The target, a PemK/MazF family toxin of a type II toxin-antitoxin system from the Terrabacteria group: MSDPIVVGDVVSARFPTQNPQGREQEGIRPALVIGVPQKLGIPRFPLIIVAPMTSDRNQIWAAASPTLYPQLATGEAGLPQNSIILLDQVRAIDSNRIVRYLGSLSSDRYRRIFNSLQTMLLP

The starting antibody Fv, numbered sequentially along each chain: VH: QVQLVQSGAEVKKPGASVKVSCKASGYTLKYRIFEWVRQAPRQGLEWMGEINFHFGSVRLNQKFKDRVTMTRDTSTSTVYMELSSLRSEDTAVYYCARNSYPPPMAYWGQGTLVTVSS VL: DIVMTQTPLSLSVTPGQPASISCRSSQSVESDYGINYVYWYLHKPGQPPQLLIYEASNRASGVPDRFSGSGSGTDFTLKISRVEAEDVGVYYCMQFLTPLNTFGGGTKVEIK

Co-folded model of the target and the binder:
């Protein structure tokens, strides 16, 4: 019996380097699972949809746009340090990039982040 | 409490294959990732690769990628490592290890001695 | 590939004295997220390896407080403040930042 992958899970994942270089986040970092393609059908490939995180070092740009860059505390969802979710960096990754599971957000916390995603995606 | 129980020791001839099993028990099974590590006599630890139990996806040490296959059986909570075209230098103790929340390779199997001799 | 170089290769210690083991990586093992993905293991004769320190400086559950880890970037140290007879074995550092995950060559610790 295996546990299902659900939105709100937080994993550590290896984000690929981009060529040519851009502003996409790279390297090993936590990521929030925001999409599980299996819920819509039978995917061709074992991908998941995630929002990567970066360390919270009181960056001015995060404080200026807290809905786009939600802040999470150390220990929340198993995070090793204060973190910022980068909702403008949402992407698919292959499951072979998952390093390990860290934890899961509470339902209430995830719902608030989902509302922000919904705002960004609605026409 | 996670426990990893590996298959027993094996003696193989050069050119043969060996398949080592690692059965996991315990109740925390989410995002299970298993690592394979070996140690040849008088040598250090050498990482061979890993398998994601949920997805079946693998990452392999390039040194072994043409000779090693990693698989899993979800119905028995077992992962496998098969090494083909065995050479005498493949004589080693082979360990499986499971990543924990949060640290990697926190739980180790007892090891499986594989001896390759003619 | 990130090469992990341990020094010394072996260490003979009088019981109760401190010991220090160095691990240097060929390139930084600190992620852009700011975590040093370095791990220390002890491999005692007849046992599987045991995790001591994770992410450079955190002691694993059940590990005595005489063990401590430190360092960042490319230079890491494991210290044993007072070596005991049960600490005999081979110590390995390991990086988990990039594939391929790699171990140092090991440091054998023995009692004088």
């Amino acid at each position: 019996m295996s546990d299902p992958i659900v939105v709100g899970d937080v994993v550590s994942a290896r984000f690929p380097t981009q060529n040519p270089q851009g502003r996409e986040q790279e390297g090993i970092r936590p990521a929030l699972v925001i999409g599980v393609p299996q819920k819509l059908g039978i995917p061709r490939f074992p991908l998941i949809i995630v929002a990567p995180m970066t360390s919270d070092r009181n960056q001015i740009w995060a404080a200026a746009s807290p809905t786009l860059y939600p802040q999470l505390a150390t220990g929340e969802a198993g995070l090793p340090q204060n973190s910022i979710i980068l909702l403008d960096q949402v992407r698919a990754i292959d499951s072979n990039r998952i390093v390990r599971y860290l934890g899961s957000l509470s339902s209430d916390r995830y719902r608030r982040i989902f509302n922000s995603l919904q705002t960004m995606l609605l026409p | 409490q996670v426990q990893l129980v590996q298959s027993g020791a094996e003696v193989k001839k050069p050119g043969a294959s060996v398949k080592v099993s690692c059965k996991a028990s315990g109740y925390t099974l989410k995002y299970r990732i298993f690592e394979w590590v070996r140690q040849a006599p008088r040598q250090g630890l050498e990482w061979m690769g890993e398998i994601n139990f949920h997805f079946g996806s693998v990452r392999l040490n390039q040194k072994f990628k043409d000779r090693v296959t990693m698989t899993r059986d979800t119905s028995t909570s077992t992962v496998y490592m098969e090494l083909s075209s065995l050479r005498s230098e493949d004589t080693a103790v082979y360990y499986c290890a499971r990543n924990s929340y949060p640290p990697p390779m926190a739980y180790w199997g007892q090891g499986t001695l594989v001896t390759v001799s003619s | 590939d990130i090469v992990m170089t341990q020094t010394p290769l072996s260490l003979s210690v009088t019981p109760g004295q401190p010991a220090s083991i160095s691990c240097r990586s060929s390139q930084s093992v600190e992620s852009d997220y700011g975590i040093n993905y370095v791990y220390w293991y002890l491999h005692k004769p007849g046992q599987p390896p045991q995790l001591l320190i994770y992410e450079a400086s955190n002691r694993a559950s059940g590990v005595p407080d005489r063990f401590s880890g430190s360092g960042s970037g490319t230079d890491f140290t494991l210290k044993i403040s007072r070596v005991e007879a049960e600490d005999v074995g081979v110590y390995y550092c390991m990086q988990f930042l990039t594939p391929l995950n790699t171990f140092g060559g090991g440091t054998k610790v023995e009692i004088k």

At the site, the heavy chain meets target I5, D9 and the stretch from S95 to L102, while the light chain covers target R14, I28 to P30, T54, S55, P80 and Q81. Structures and outcomes alike are computed rather than measured, with each effect drawn from a comparison of modelled interfaces.

Step 1. What happens with heavy-chain S57G and light-chain D32Y together?

Prediction: The pair is strongly disfavored by the calculation, and the start remains the working design. Light-chain D32 forms a salt bridge with target R29, and heavy-chain S57 grazes target S95 and N96. Losing the charge pair or loosening a loop with glycine could hurt, but the variant cannot be placed reliably and neither swap is isolated.

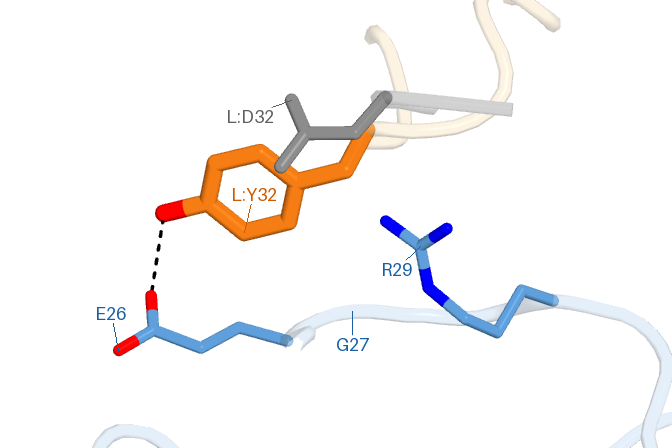
Light-chain D32Y beside target E26, G27 and R29, with the old side chain gray, the new one orange and the target blue. In every panel, a dashed line is a polar contact in that particular model; only those that persist from model to model count as bonds in the text.

Step 2. How does heavy-chain R59G fare?

Prediction: It is far less likely to bind, by the model, and is dropped. The arginine sits near the like charge of target R14, yet with glycine the model finds no dependable binding arrangement. The contacts do not explain this.

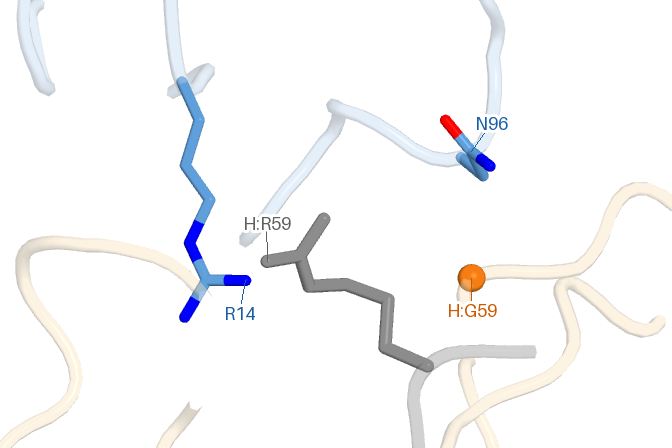
Heavy-chain R59G near target R14 and N96.

Step 3. What does heavy-chain Y101E do in CDR-H3?

Prediction: Predicted affinity rises sharply, and the swap enters the working design. Tyrosine lies against target G78 and L102, hydrogen bonding to the G78 backbone, whereas glutamate rests on target Y101. Elsewhere, heavy-chain F55 reaches target I48, and heavy-chain S57 and V58 gain hydrogen bonds to target N96. The benefit may come from this closer seating of CDR-H2.

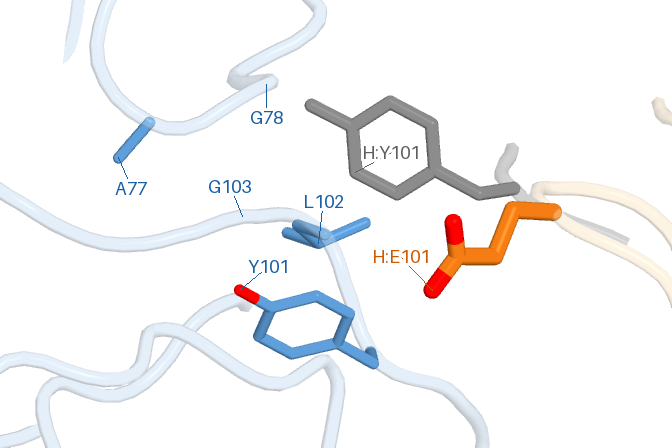
Heavy-chain Y101E with target G78, Y101 and L102.

Step 4. What about light-chain L97W in CDR-L3?

Prediction: This is a better predicted binder and is kept. Leucine touches target I28; tryptophan spans G27 and I28, with a backbone hydrogen bond to target R14. A broad ring plausibly suits the open surface beside a glycine. Meanwhile, target R100 trades its salt bridge with light-chain E55 for one with heavy-chain E101.

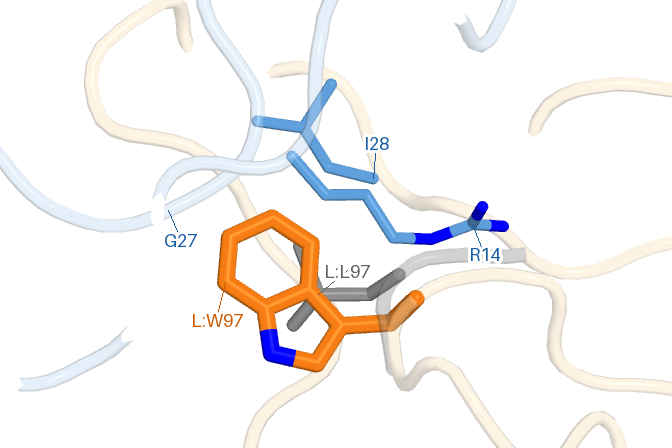
Light-chain L97W with target R14, G27 and I28.

Step 5. What follows from light-chain Y37I?

Prediction: Predicted affinity falls, so tyrosine stays. Both side chains contact target I28, but the salt bridge from heavy-chain E101 to target R100 disappears, as does a hydrogen bond from light-chain Y33 to target T54. Other contacts form, but these indirect losses may outweigh them.

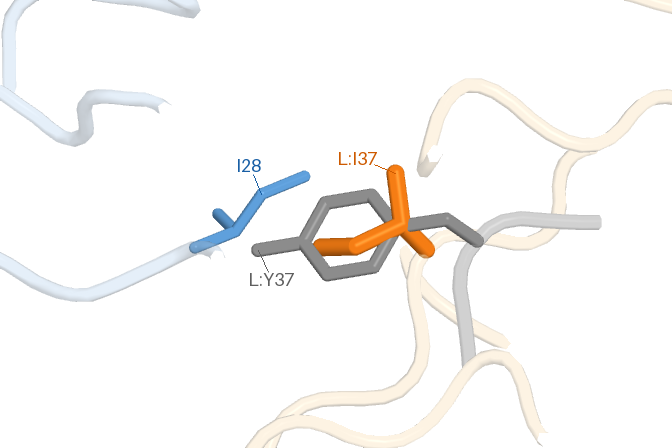
Light-chain Y37I beside target I28.

Step 6. How does light-chain F96I compare?

Prediction: It is favored by the calculation and carried forward. The backbone hydrogen bond to target R14 survives, while the ring's contact with target V99 goes. Heavy-chain Y31 now presses on target D9 and light-chain I35 on target P80, so less bulk may let other loops settle.

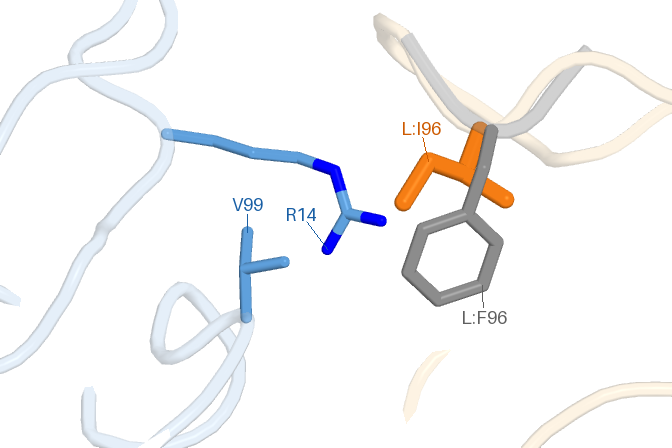
Light-chain F96I with target R14 and V99.

Step 7. What is the effect of heavy-chain P102V?

Prediction: Predicted affinity is about level, and the swap is not adopted. Valine leans on target R100, which proline only brushes, but the two contacts gained in step 6 are lost, perhaps cancelling the benefit.

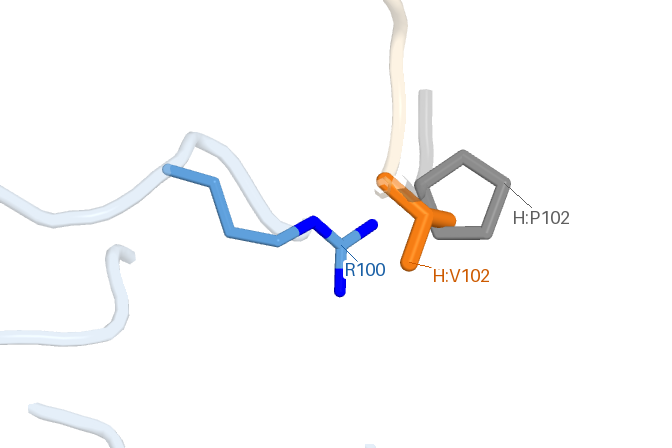
Heavy-chain P102V beside target R100.

Step 8. What comes of reversing a charge with heavy-chain R59E?

Prediction: The result is a poorer predicted binder and is set aside. Glutamate removes the like charge near target R14 and hydrogen bonds to target N96, but gives up arginine's packing against N96. Taken with step 2, this suggests that arginine's reach matters more than the apparent repulsion.

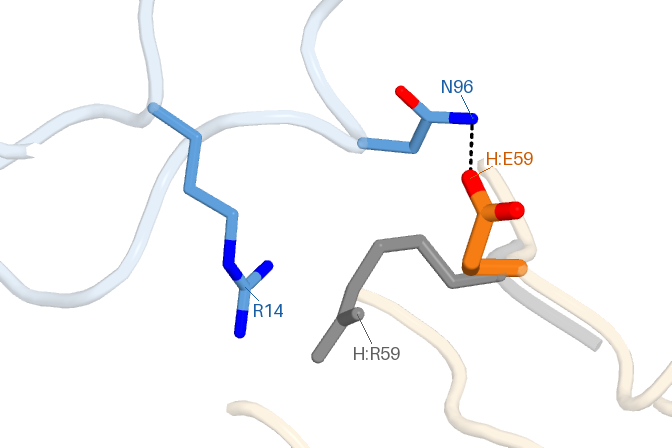
Heavy-chain R59E near target R14 and N96.

Step 9. What do heavy-chain Y31T and light-chain Y33K do together?

Prediction: They are predicted to destabilize the complex greatly, and neither is kept. Threonine retains target I98 but loses I5, D9, V11 and Y101. Lysine still hydrogen bonds to target S55, Q81 and S83, but lacks the ring's packing against T54, S55 and P80. Both patches thin out, so the blame cannot be assigned.

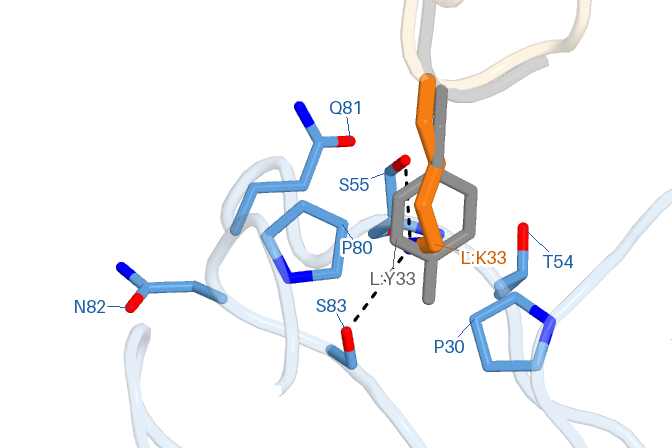
Light-chain Y33K among target P30, T54, S55, P80, Q81 and S83.

Step 10. What if heavy-chain H54Y accompanies heavy-chain P102V?

Prediction: The calculation has no real preference, and the working design stands. Tyrosine adds target P4 to histidine's contact with target I5, and valine again meets target R100, while heavy-chain Y31 loses its packing against target D9. Added contacts need not improve the whole.

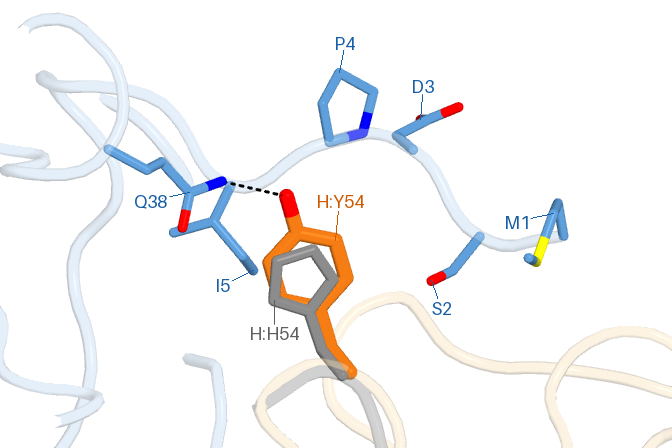
Heavy-chain H54Y near target D3, P4 and I5.

Step 11. How do heavy-chain F55V and R59T fare in CDR-H2?

Prediction: Predicted affinity falls steeply, and both are dropped. Phenylalanine fills a largely hydrophobic patch of target I5, P46, I48, S95 and I98, which valine hardly reaches. Threonine likewise only skims target N96. Shortening either side chain, or both, could account for the loss.

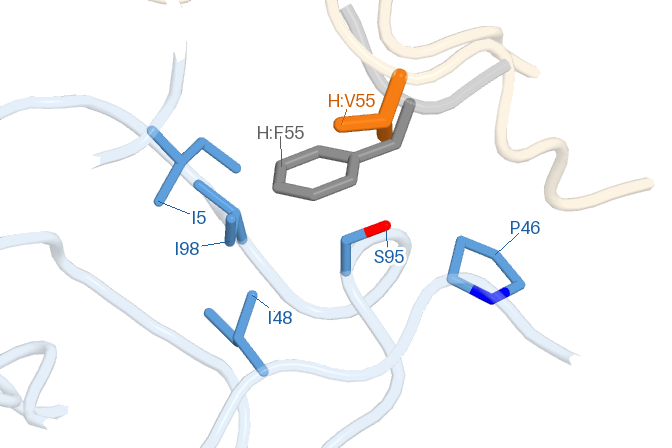
Heavy-chain F55V among target I5, P46, I48, S95 and I98.

Step 12. What does heavy-chain V58T change?

Prediction: It is about as likely to bind, by the model, and valine stays. Both residues hydrogen bond to target N96 through their backbone, which probably explains why this similarly shaped side chain makes little difference.

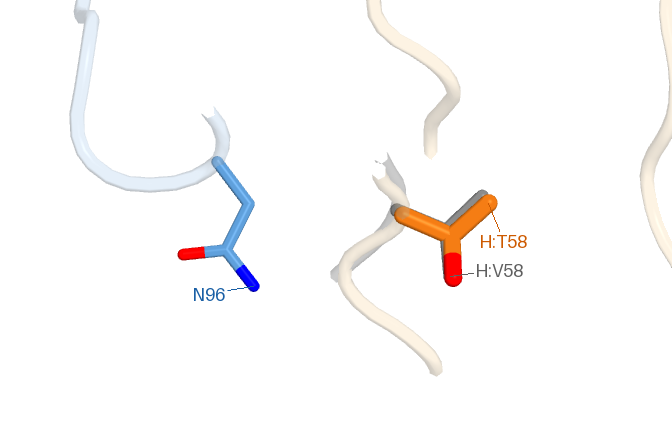
Heavy-chain V58T beside target N96.

Step 13. What if heavy-chain Y31V accompanies heavy-chain P102V?

Prediction: The pair is predicted to stabilize the complex, and both join the working design. Heavy-chain V31 gives up target I5, D9 and V11, keeps I98 and Y101, and joins heavy-chain V102 against target R100. Heavy-chain K30 gains packing against target P4 and D9, possibly using room the tyrosine leaves. Since P102V alone is neutral, Y31V appears to matter, either by itself or in combination.

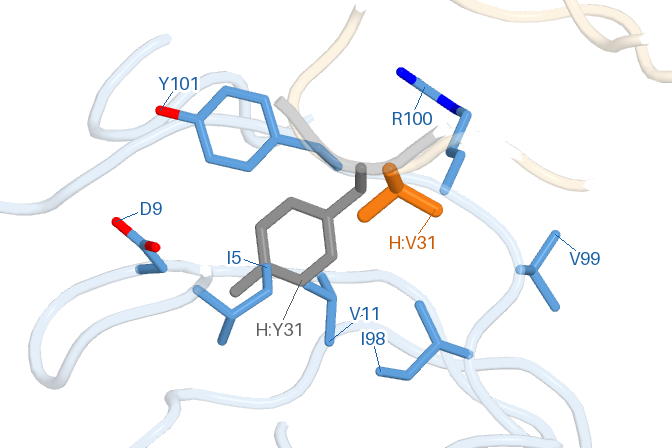
Heavy-chain Y31V with target I5, D9, V11, I98, R100 and Y101.

Step 14. What happens with heavy-chain K30F in CDR-H1?

Prediction: It is a far poorer predicted binder and is discarded. Phenylalanine keeps contact with target D3 and Y101 but loses P4, I5 and D9, including the salt bridge. A nonpolar ring probably leaves that carboxylate without a partner.

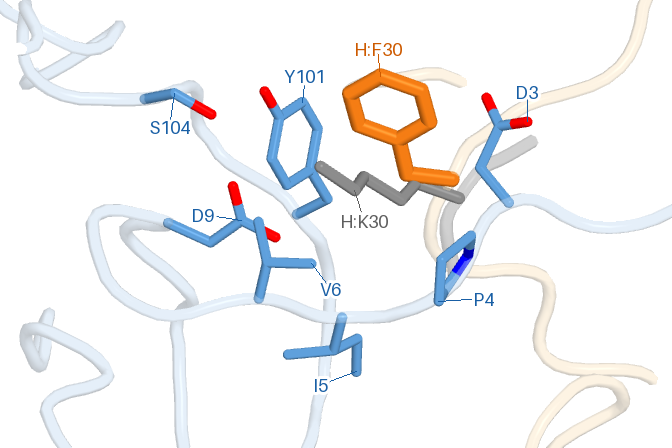
Heavy-chain K30F with target D3, P4, I5, D9 and Y101.

Step 15. What happens with heavy-chain K30Y?

Prediction: Predicted affinity holds roughly steady, and lysine stays. Tyrosine cannot form the salt bridge, but it hydrogen bonds to target D9 and the I5 backbone while lying against P4 and Y101. The contrast with phenylalanine suggests that a polar partner for target D9 counts, whether charged or not.

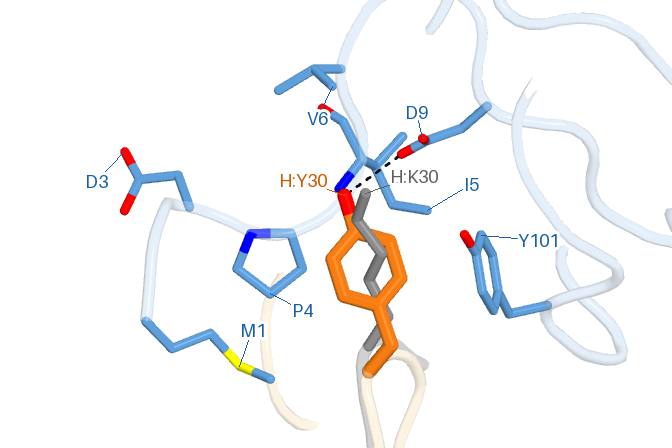
Heavy-chain K30Y with target P4, I5, D9 and Y101.

Step 16. How do heavy-chain L29M and I33V compare with the working design?

Prediction: The calculation rates them about the same, and neither is adopted. Methionine loses leucine's faint touch on target S2. Valine only skims target I98 and V99, whereas isoleucine rests against V99. These contacts seem to contribute little.

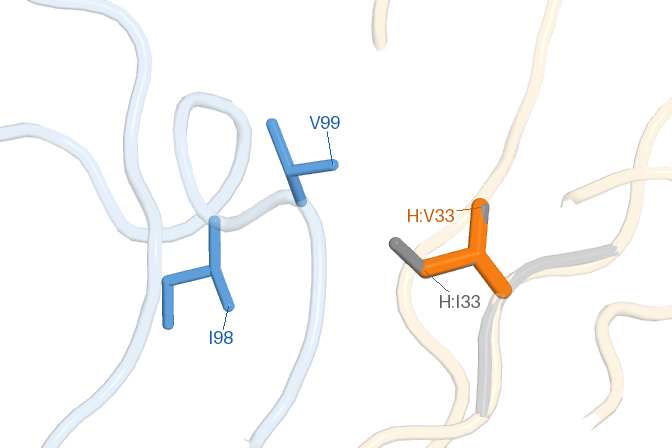
Heavy-chain I33V near target I98 and V99.

The best design overall comes from step 13 and is a far better predicted binder than the start, with a confidently modelled interface. It carries heavy-chain Y31V, Y101E and P102V, and light-chain F96I and L97W.

Its sequence: VH: QVQLVQSGAEVKKPGASVKVSCKASGYTLKVRIFEWVRQAPRQGLEWMGEINFHFGSVRLNQKFKDRVTMTRDTSTSTVYMELSSLRSEDTAVYYCARNSEVPPMAYWGQGTLVTVSS VL: DIVMTQTPLSLSVTPGQPASISCRSSQSVESDYGINYVYWYLHKPGQPPQLLIYEASNRASGVPDRFSGSGSGTDFTLKISRVEAEDVGVYYCMQIWTPLNTFGGGTKVEIK

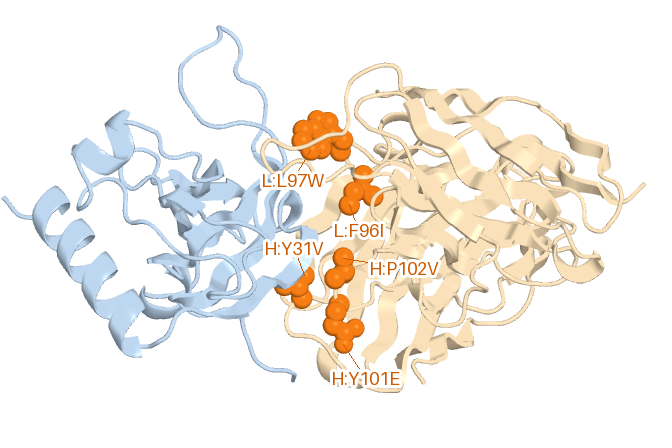
The whole final complex, with the target pale blue, the binder pale orange and the side chains that differ from the start as orange spheres.

On the heavy chain, the predictions favor a long polar side chain at position 30, lysine or tyrosine, to bond with target D9. They favor glutamate over tyrosine at 101, and compact valines together at 31 and 102 against target R100. Heavy-chain F55 covers the hydrophobic patch around target I48, and heavy-chain R59 reaches target N96.

On the light chain, they favor a broad tryptophan at 97 over target G27 and I28, isoleucine over phenylalanine at 96, and tyrosine over isoleucine at 37. Light-chain D32 pairs with target R29, and light-chain Y33 spreads across target P30, T54, S55, P80 and Q81, although these two, like heavy-chain F55, are changed only in double swaps.

By the same predictions, avoid a purely nonpolar ring at heavy-chain 30, be wary of stripping the rings from heavy-chain 55 and light-chain 33, and do not replace heavy-chain R59 merely because a like charge lies nearby.